# Shaping a minibinder for a DUF2726 protein

The target is a DUF2726 domain-containing protein from Avibacterium paragallinarum, possibly just one domain of it. Its site combines hydrophobic strand residues with short helical stretches and loops that offer both nonpolar surface and hydrogen-bonding groups.

Target sequence: MNHSEQRLFQKLKMSFPDYYIFPQIPFSCIATPKQYNQKLFWKINQKRVDFLLCNQQLEALLIIELDGPIHKSKKQSDKERDKFFKCIGLNTLRIDVEALKALDLETLKKQVWEKIKN

Starting binder, 91 residues with three helices: MSFQEEIIKLLEPMIRVVKKLLEDENQDPYKKILKFKLVEYILDQIERFLEENPDPDEDQDLSKKKLKRLRRLIDELRKKIKKLIINDEED

Here is the predicted structure of the unmutated complex.
């Protein structure tokens, strides 16, 4: 994990001590082969989410992505990925790396719970 | 604390999750498959951690015993999940 990803990981652990926060989870752990659309040409072994929030029963609750300045050119690919996972019941919270330093734990908790509900 | 610093603490929770998956035949088969894949990934990360951080002390012996137990439970669950995958493909 890079420095920004480590910072978000620590904030997530502090905000959700009774949940599992798993970094760098392959897509194969969050969607089955039948759920993949062949037109999307997913490379299961090469695609990962930054963080996965799970409850104590290992049910996936939310994908959490840290968006950096270098990744802004991937916005359309990100939209297609987020739409796919939303269609199978798993939302994505995207956090701008530039906002990370000022992101307090209460704001993070609210953003996570709001995204899980919607 | 990094994820790697706490990864060994996941052994007991993962054993409990796999035991519950083995016992509960009414769980949604897609959820069972995904939980299995996630536990298997976590187990692979624990195995890599122990290989990269060999401890000459015997204090790791308990963790290695839990790892072997988890591997056996995962292998048993894998056999049941193959059956679920086959049934799902027949629909």
């Amino acid at each position: 994990m890079n420095h920004s990803e480590q910072r978000l990981f620590q904030k997530l652990k502090m905000s959700f001590p009774d949940y599992y926060i798993f970094p760098q989870i392959p897509f194969s752990c969050i969607a089955t082969p039948k759920q993949y659309n062949q037109k999307l040409f997913w490379k299961i072994n090469q695609k990962r989410v930054d963080f996965l929030l799970c409850n104590q029963q290992l049910e996936a609750l939310l994908i959490i992505e840290l968006d950096g300045p270098i990744h802004k050119s991937k916005k359309q690919s990100d939209k297609e990925r987020d739409k796919f996972f939303k269609c199978i019941g798993l939302n994505t919270l995207r956090i701008d790396v530039e906002a990370l330093k000022a992101l307090d734990l209460e704001t993070l908790k609210k953003q996570v719970w709001e995204k899980i509900k919607n | 604390m990094s994820f790697q610093e706490e990864i060994i603490k996941l052994l007991e929770p993962m054993i409990r999750v796999v035991k519950k998956l083995l016992e509960d035949e009414n769980q949604d088969p897609y959820k069972k498959i995904l939980k299995f894949k996630l536990v298997e990934y976590i187990l692979d990360q624990i195995e890599r951690f122990l290989e990269e951080n060999p401890d000459p002390d015997e204090d790791q012996d308990l963790s290695k015993k839990k790892l072997k137990r988890l591997r056996r439970l995962i292998d048993e669950l894998r056999k049941k999940i193959k059956k679920l995958i086959i049934n799902d493909e027949e629909d």

All structures and binding outcomes here are computed rather than measured. Each design makes substitutions in the baseline, meaning the best binder so far.

## The middle of helix 2 and neighboring helix 1

Binder L34 rests against target I30, A31 and T32. Binder K35 touches target L58, hydrogen-bonds to the Q57 backbone and forms a salt bridge with E59. What consequence does L34V+K35E have for binding?

Predicted binding becomes weaker. V34 keeps leucine's partners, but E35 makes no steady contact and the binder shifts. A likely cause is that glutamate puts a negative charge near target E59.

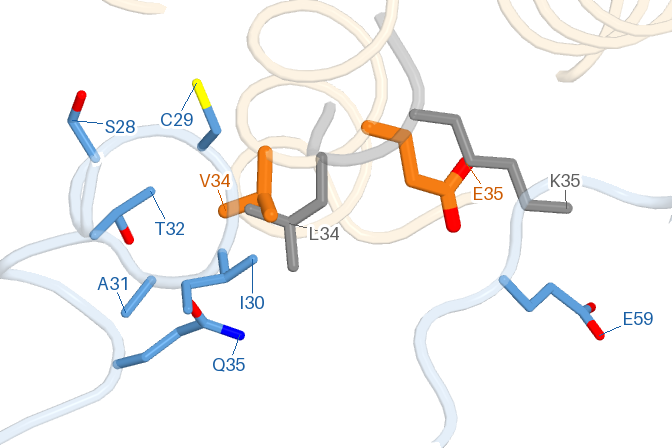
L34V+K35E near target I30, A31, T32 and E59, with old side chains gray, new ones orange and target residues blue. These views use one predicted model apiece and draw its polar contacts as dashes; some don't hold up in repeat predictions, and the text doesn't count them.

Binder E6 and K35 form salt bridges with target K13 and E59, respectively. Binder L38 lies against target F22, I25 and L58, while binder E89 has no steady partner. Does E6T+K35D+L38Y+E89D reduce affinity?

Yes, predicted affinity falls sharply, and no reliable bound arrangement emerges. Removing both salt bridges and forcing tyrosine into a hydrophobic patch could each contribute.

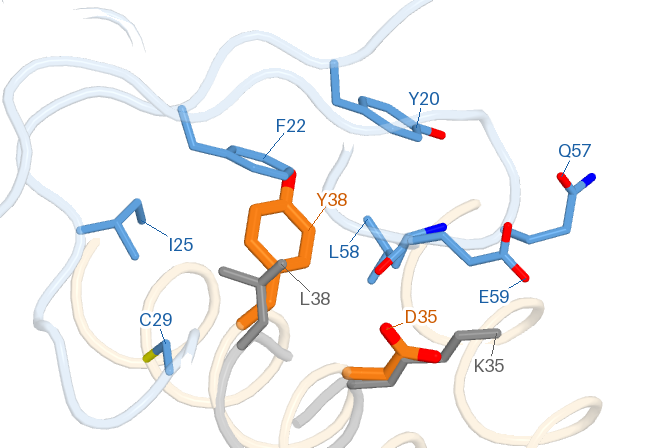
L38Y+K35D overlaid on the baseline pose, near target F22, I25, L58 and E59.

On binder helix 1, M14 and V17 both touch target L58. M14W+V17Y: keep or toss, binding-wise?

Either; predicted binding is about the same, so the baseline stays. W14 reaches target Y20, F22 and L58, and Y17 hydrogen-bonds to the target's Q57 backbone. Contacts lost at binder M1 and F3 may offset these gains.

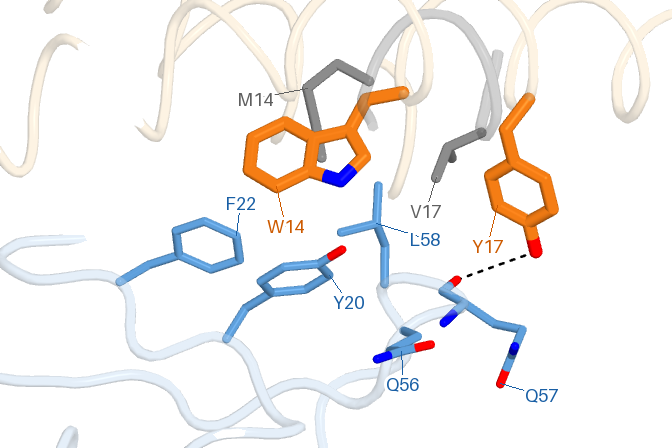
M14W+V17Y beside target Y20, F22, Q57 and L58.

Binder K31 grazes target E59. Binder Y41 lies across target I25, P26 and C29 and hydrogen-bonds to R48 and the Q24 backbone. Can you tell me whether K31R+Y41M damages the interface?

Yes, binding is expected to suffer badly, and the binder's placement becomes uncertain. K31R preserves charge, so suspicion falls on methionine, which lacks tyrosine's ring and hydroxyl.

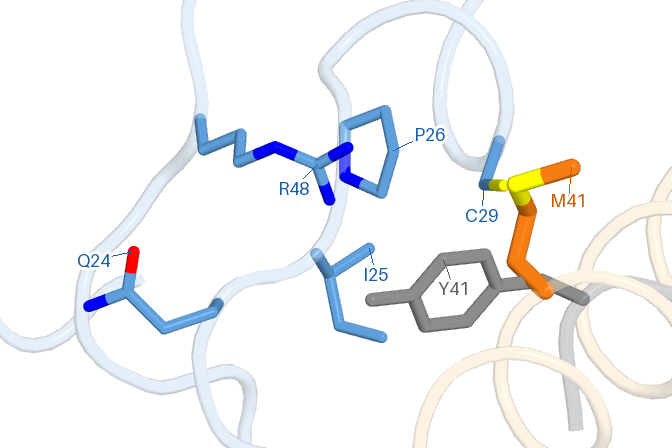
Y41M among target Q24, I25, P26, C29 and R48.

Binder L34 covers target I30 through T32, binder L38 and I42 share target F22, and binder E89 makes no lasting contact. What does L34E+L38I+I42L+E89A do to binding?

Predicted binding becomes much weaker, with no dependable pose. Burying a charge at position 34 is probably costly, and even exchanging leucine and isoleucine moves branches that may need to fit closely.

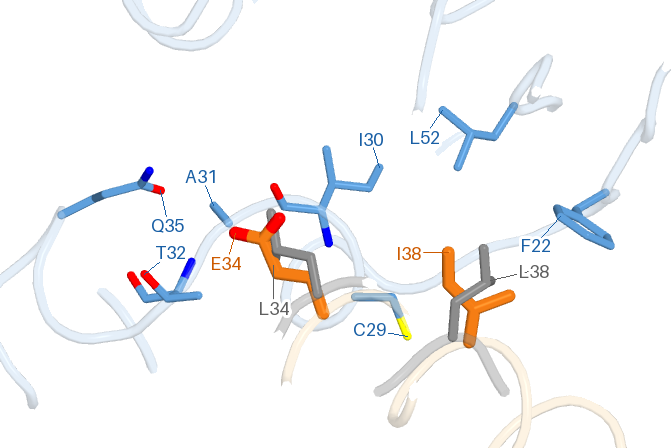
L34E+L38I near target F22, I30, A31 and T32.

## The start of helix 2 and the surrounding contacts

Binder Y30 touches target T32, binder K31 brushes target E59, and binder D88 meets target K34. Binder K35 engages the target's Q57–E59 loop. Does Y30D+K31Y+K35S+D88Y reduce affinity?

No, it raises predicted affinity, and all four substitutions enter the baseline. D30 hydrogen-bonds to target T32 and touches Q35. Y31 takes over the hydrogen bond to the target's Q57 backbone and leans on E59, while S35 keeps only target L58. Y88 adds a backbone hydrogen bond with target K34. These bonds may outweigh the lost salt bridge, though no single substitution can take the credit.

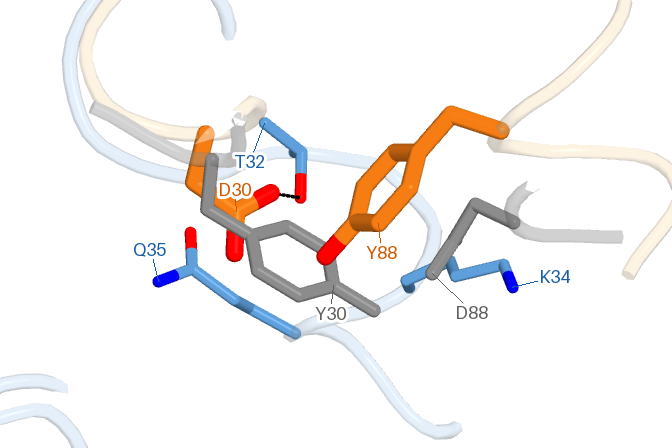
Y30D+D88Y beside target T32, K34 and Q35.

Binder L10 skims target Y20, while binder I33, S35 and K37 touch target T32, L58 and C29, respectively. L10I+I33V+S35A+K37E: keep or toss?

Toss; computed binding worsens greatly, and no convincing complex forms. The charge reversal at 37 is the most drastic change chemically, but the contacts do not identify a cause.

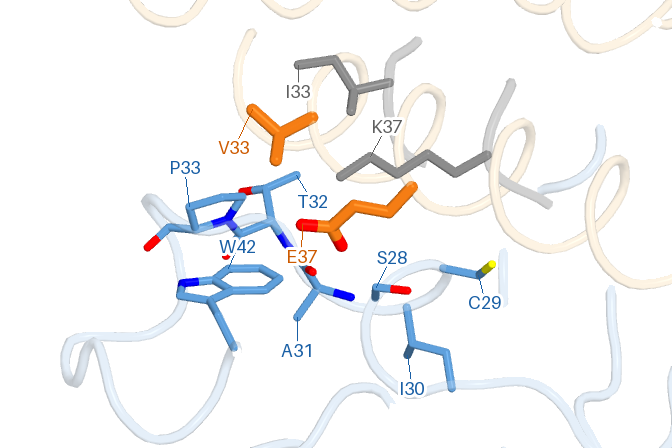
K37E+I33V overlaid on the baseline pose, near target S28, C29 and T32.

Binder D30 hydrogen-bonds to target T32, and binder I42 meets target F22. Would you be able to tell me whether D30E+I42F damages the interface?

Yes, modelled binding suffers. E30 bonds to both target T32 and Q35, and F42 still meets target F22, although binder I33 loses target T32. The contacts do not clearly explain the decline, but an extra hydrogen bond evidently guarantees no gain.

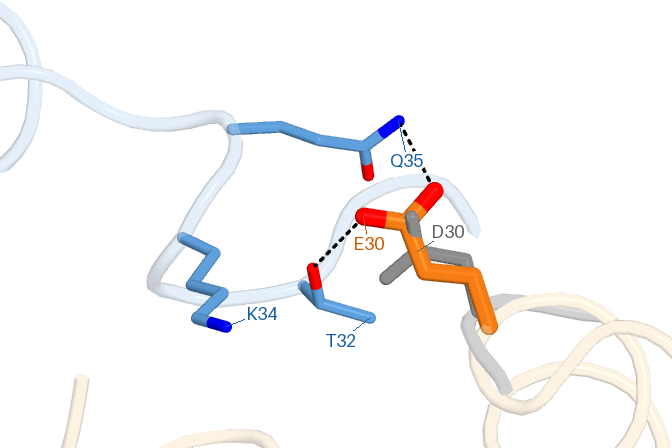
D30E beside target T32, K34 and Q35.

Binder M14 spans target Y20, F22 and L58, and binder L34 covers target C29 through T32. Binder S35 touches target L58, and binder D91 grazes target K34. How does M14F+L34W+S35I+D91Q affect binding?

Predicted binding becomes far weaker, leaving the pose unresolved. Position 14 accepts tryptophan in an earlier design, so crowding at 34 and 35 seems the likelier problem.

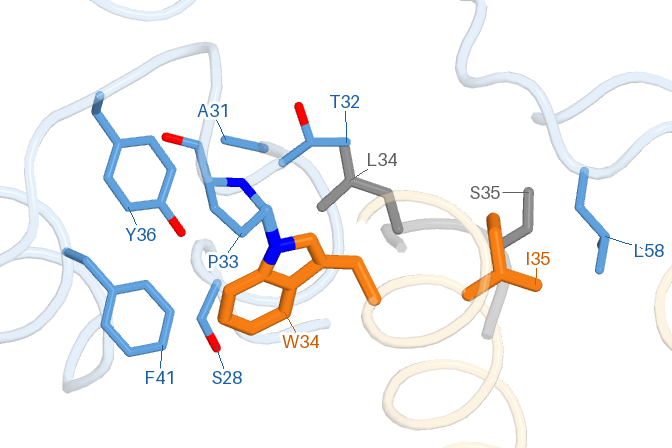
L34W+S35I near target A31, T32, P33 and L58.

Binder L34 covers target C29 through T32, and binder Y41 bonds to target Q24 and R48. Binder F36 and D91 make little or no contact. Does L34V+F36Y+Y41H+D91Q lower affinity?

Yes, predicted affinity drops steeply, and the binder shifts. V34 touches only target I30 and A31, while Y36 and Q91 find no steady partner. H41 keeps target P26 and C29 but loses both hydrogen bonds, suggesting that histidine is too short to replace tyrosine.

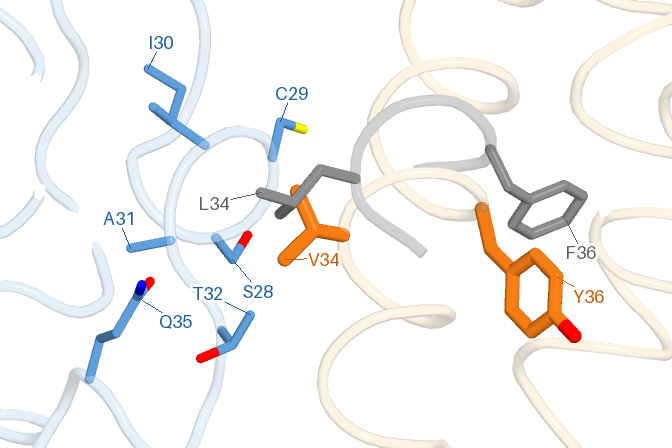
L34V+F36Y near target C29, I30, A31 and T32.

Binder P13, within helix 1, lightly brushes target Y20, while binder L34 sits on target C29 through T32. P13T+L34V: keep or toss, binding-wise?

Keep; predicted binding improves, and both substitutions join the baseline. T13 still only brushes target Y20, and V34 retains target C29, I30 and A31. No added contact explains the gain, though replacing proline may steady the helix. L34V also appears in two poorer designs, so its companions probably matter.

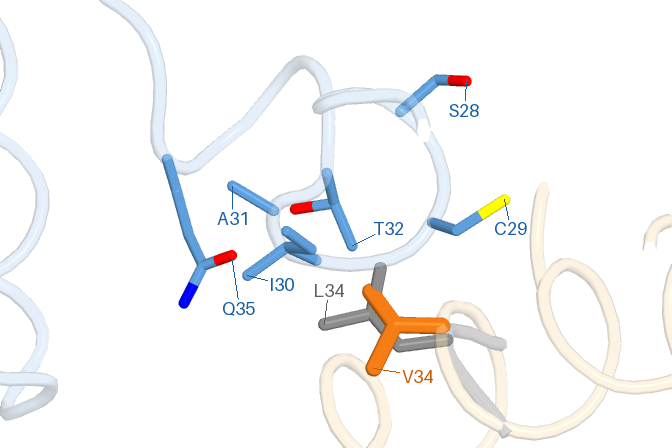
L34V beside target C29, I30, A31 and T32.

## The hydrophobic center and the patch around target R48

Binder V17 touches target Q57 and L58, and binder L38 now nestles against target F22, I25 and C29. Binder V18 and E89 graze target L58 and P33, respectively. Can you tell whether V17L+V18L+L38M+E89D harms the interface?

Yes, binding is predicted to suffer severely, with no trustworthy pose. The changes look conservative, but flexible methionine may fit less snugly than leucine, and the larger helix 1 residues may disturb packing.

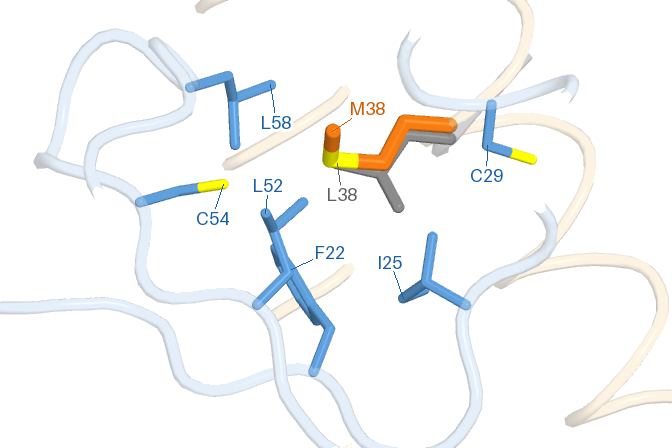
L38M among target F22, I25, C29 and L52.

Binder V17 meets target Q57 and L58, binder D30 bonds to target T32, and binder L38 and I42 both touch target F22. What follows from V17I+D30E+L38Y+I42A?

Computed binding becomes much weaker, and the binder cannot be placed reliably. Tyrosine may overfill the hydrophobic center while alanine leaves part of target F22 uncovered.

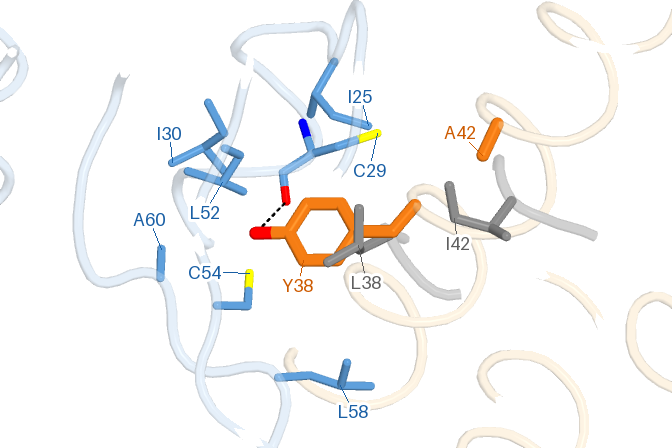
L38Y+I42A near target I25, C29, L52 and L58.

Binder Y31 bonds to the target's Q57 backbone, and binder Y41 to target Q24 and R48. Binder V18 and E89 make only glancing contact. Does V18Y+Y31N+Y41R+E89F reduce affinity?

Yes, expected affinity falls greatly, with no clear bound arrangement. Both tyrosines are gone, and arginine at 41 could be repelled by target R48.

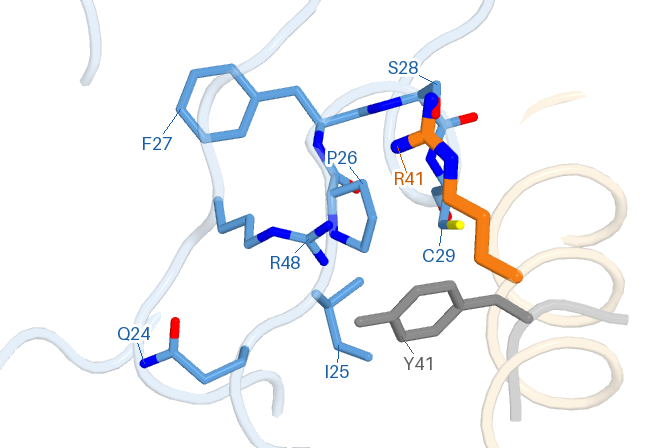
Y41R overlaid on the baseline pose, near target Q24, P26 and R48.

Binder S35 now scarcely reaches target L58, while binder Y41 covers target I25, P26 and C29. S35K+Y41Q: keep or toss?

Toss; predicted binding is far worse and the pose is uncertain. Glutamine can form hydrogen bonds, but probably cannot match tyrosine's reach or broad packing face.

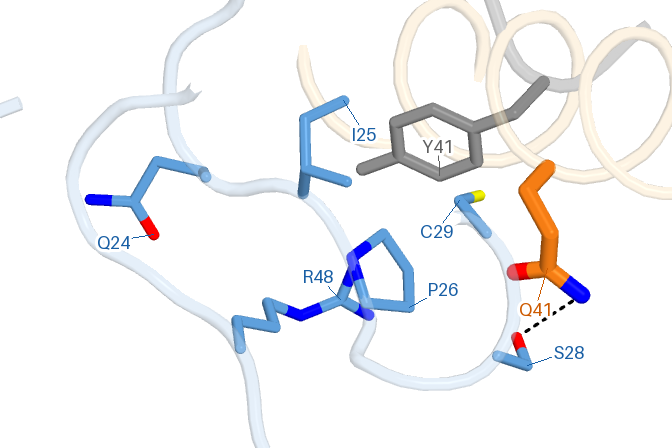
Y41Q among target Q24, I25, P26, C29 and R48.

Binder Y41 bridges target Q24 and R48, whereas binder K80, on helix 3, has no steady target partner. Could you tell me whether Y41Q+K80A damages the interface?

Yes, modelled binding suffers heavily, again without a reliable pose. With the accompanying substitution outside the interface, this is the strongest hint that Y41 itself matters.

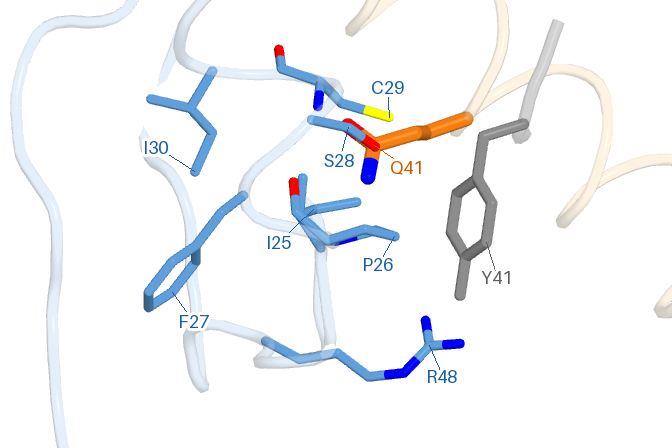
Y41Q overlaid on the baseline pose, near target I25, P26, C29 and R48.

Binder I33 touches target T32, and binder L38 meets target F22, I25 and C29. Binder T13 and E89 skim target Y20 and P33, respectively. What consequence does T13A+I33T+L38F+E89Q have?

Predicted binding becomes far weaker. F38 adds target L52 and A13 reaches target L58, but T33 and Q89 make no steady contact, and binder D30 loses its hydrogen bond to target T32. The larger ring may lever the start of helix 2 away, or I33T may loosen it directly.

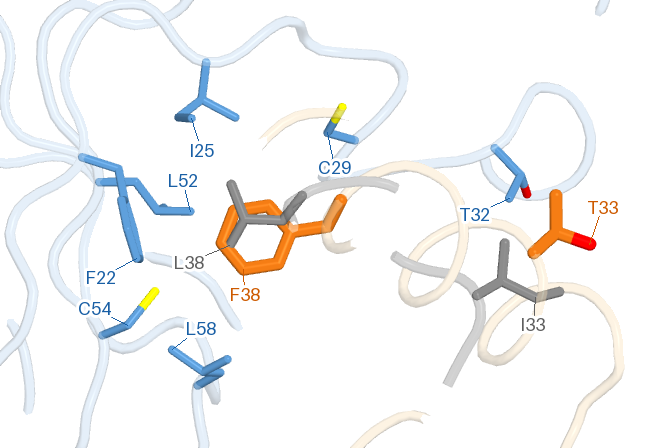
L38F+I33T near target F22, I25, C29, T32 and L52.

## The rim along the target's Q57–E59 loop

Binder E6 no longer has a steady partner, while binder Y31 bonds to the target's Q57 backbone and rests on E59. Does E6Y+Y31S reduce affinity?

Yes, predicted affinity drops sharply, and no well-defined complex remains. Serine retains a hydroxyl but is probably too short to reach the loop.

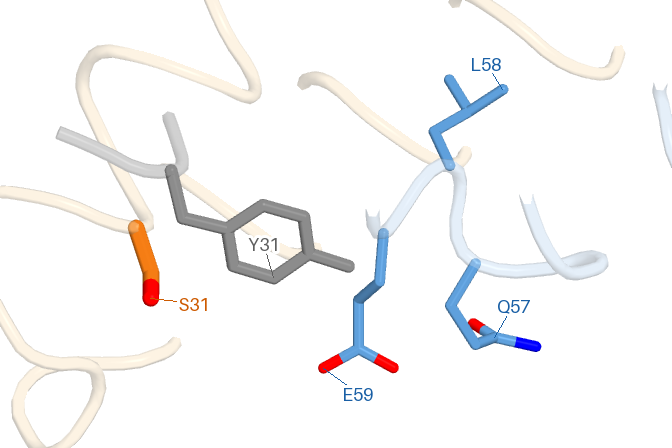
Y31S overlaid on the baseline pose, beside target Q57, L58 and E59.

Binder K37 lies against target C29, and binder S35, E89 and D91 graze target L58, P33 and K34, respectively. S35K+K37R+E89A+D91M: keep or toss, binding-wise?

Toss; computed binding worsens. K35 bonds to the target's L58 backbone without recovering its salt bridge, R37 adds target S28, and A89 and M91 hold no steady contact. The binder shifts and its M14 loses target Y20, F22 and L58, which may cost more than the new contacts return.

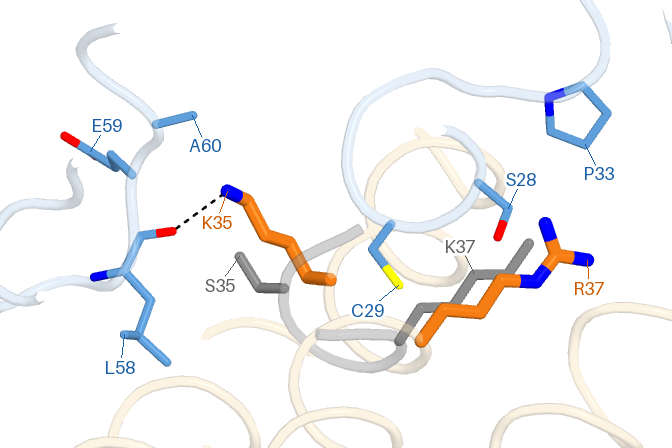
K37R+S35K near target S28, C29, L58 and E59.

## The interface as a whole

The best design is the starting binder with P13T+Y30D+K31Y+L34V+K35S+D88Y. It is predicted to bind far better than the start, and its interface is modelled with confidence.

Final sequence: MSFQEEIIKLLETMIRVVKKLLEDENQDPDYKIVSFKLVEYILDQIERFLEENPDPDEDQDLSKKKLKRLRRLIDELRKKIKKLIINYEED

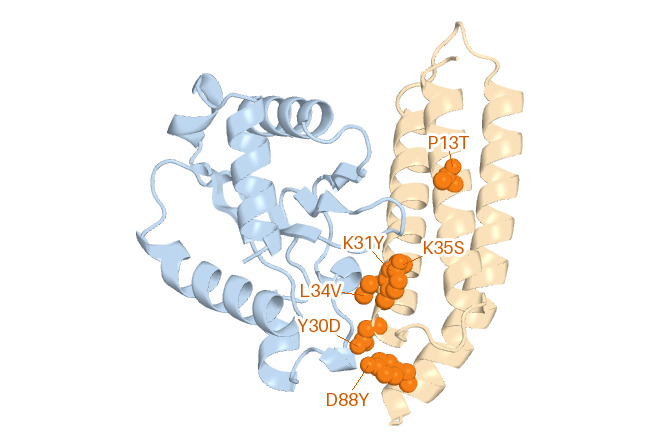
The final complex, with the target pale blue, the binder pale orange and side chains that differ from the start as orange spheres.

What does this target want from a binder?

Substitutions always come in groups here, so preferences at single positions are inferences. Most consistently, the predictions favor leucine at binder position 38, fitted against target F22, I25 and C29, and tyrosine at 41, supplying both ring packing and hydrogen bonds to target Q24 and R48. Every design replacing either fares far worse.

Around this center, they favor a short hydrogen-bond acceptor, aspartate, at binder position 30 for target T32, and tyrosine at 31 to reach the target's Q57 backbone. Moderately sized hydrophobic residues at binder positions 14, 17, 33, 34 and 42 complete the packing, with aromatics tolerated at 14 and 17. The best design also has threonine at 13, a small serine at 35, lysine at 37 against target C29, and tyrosine at 88 against target K34.

The predictions disfavor designs with acidic residues at binder positions 34, 35 or 37, large rings at 34 or 38, or short side chains at 31. They also argue against gaining new contacts at the expense of established packing.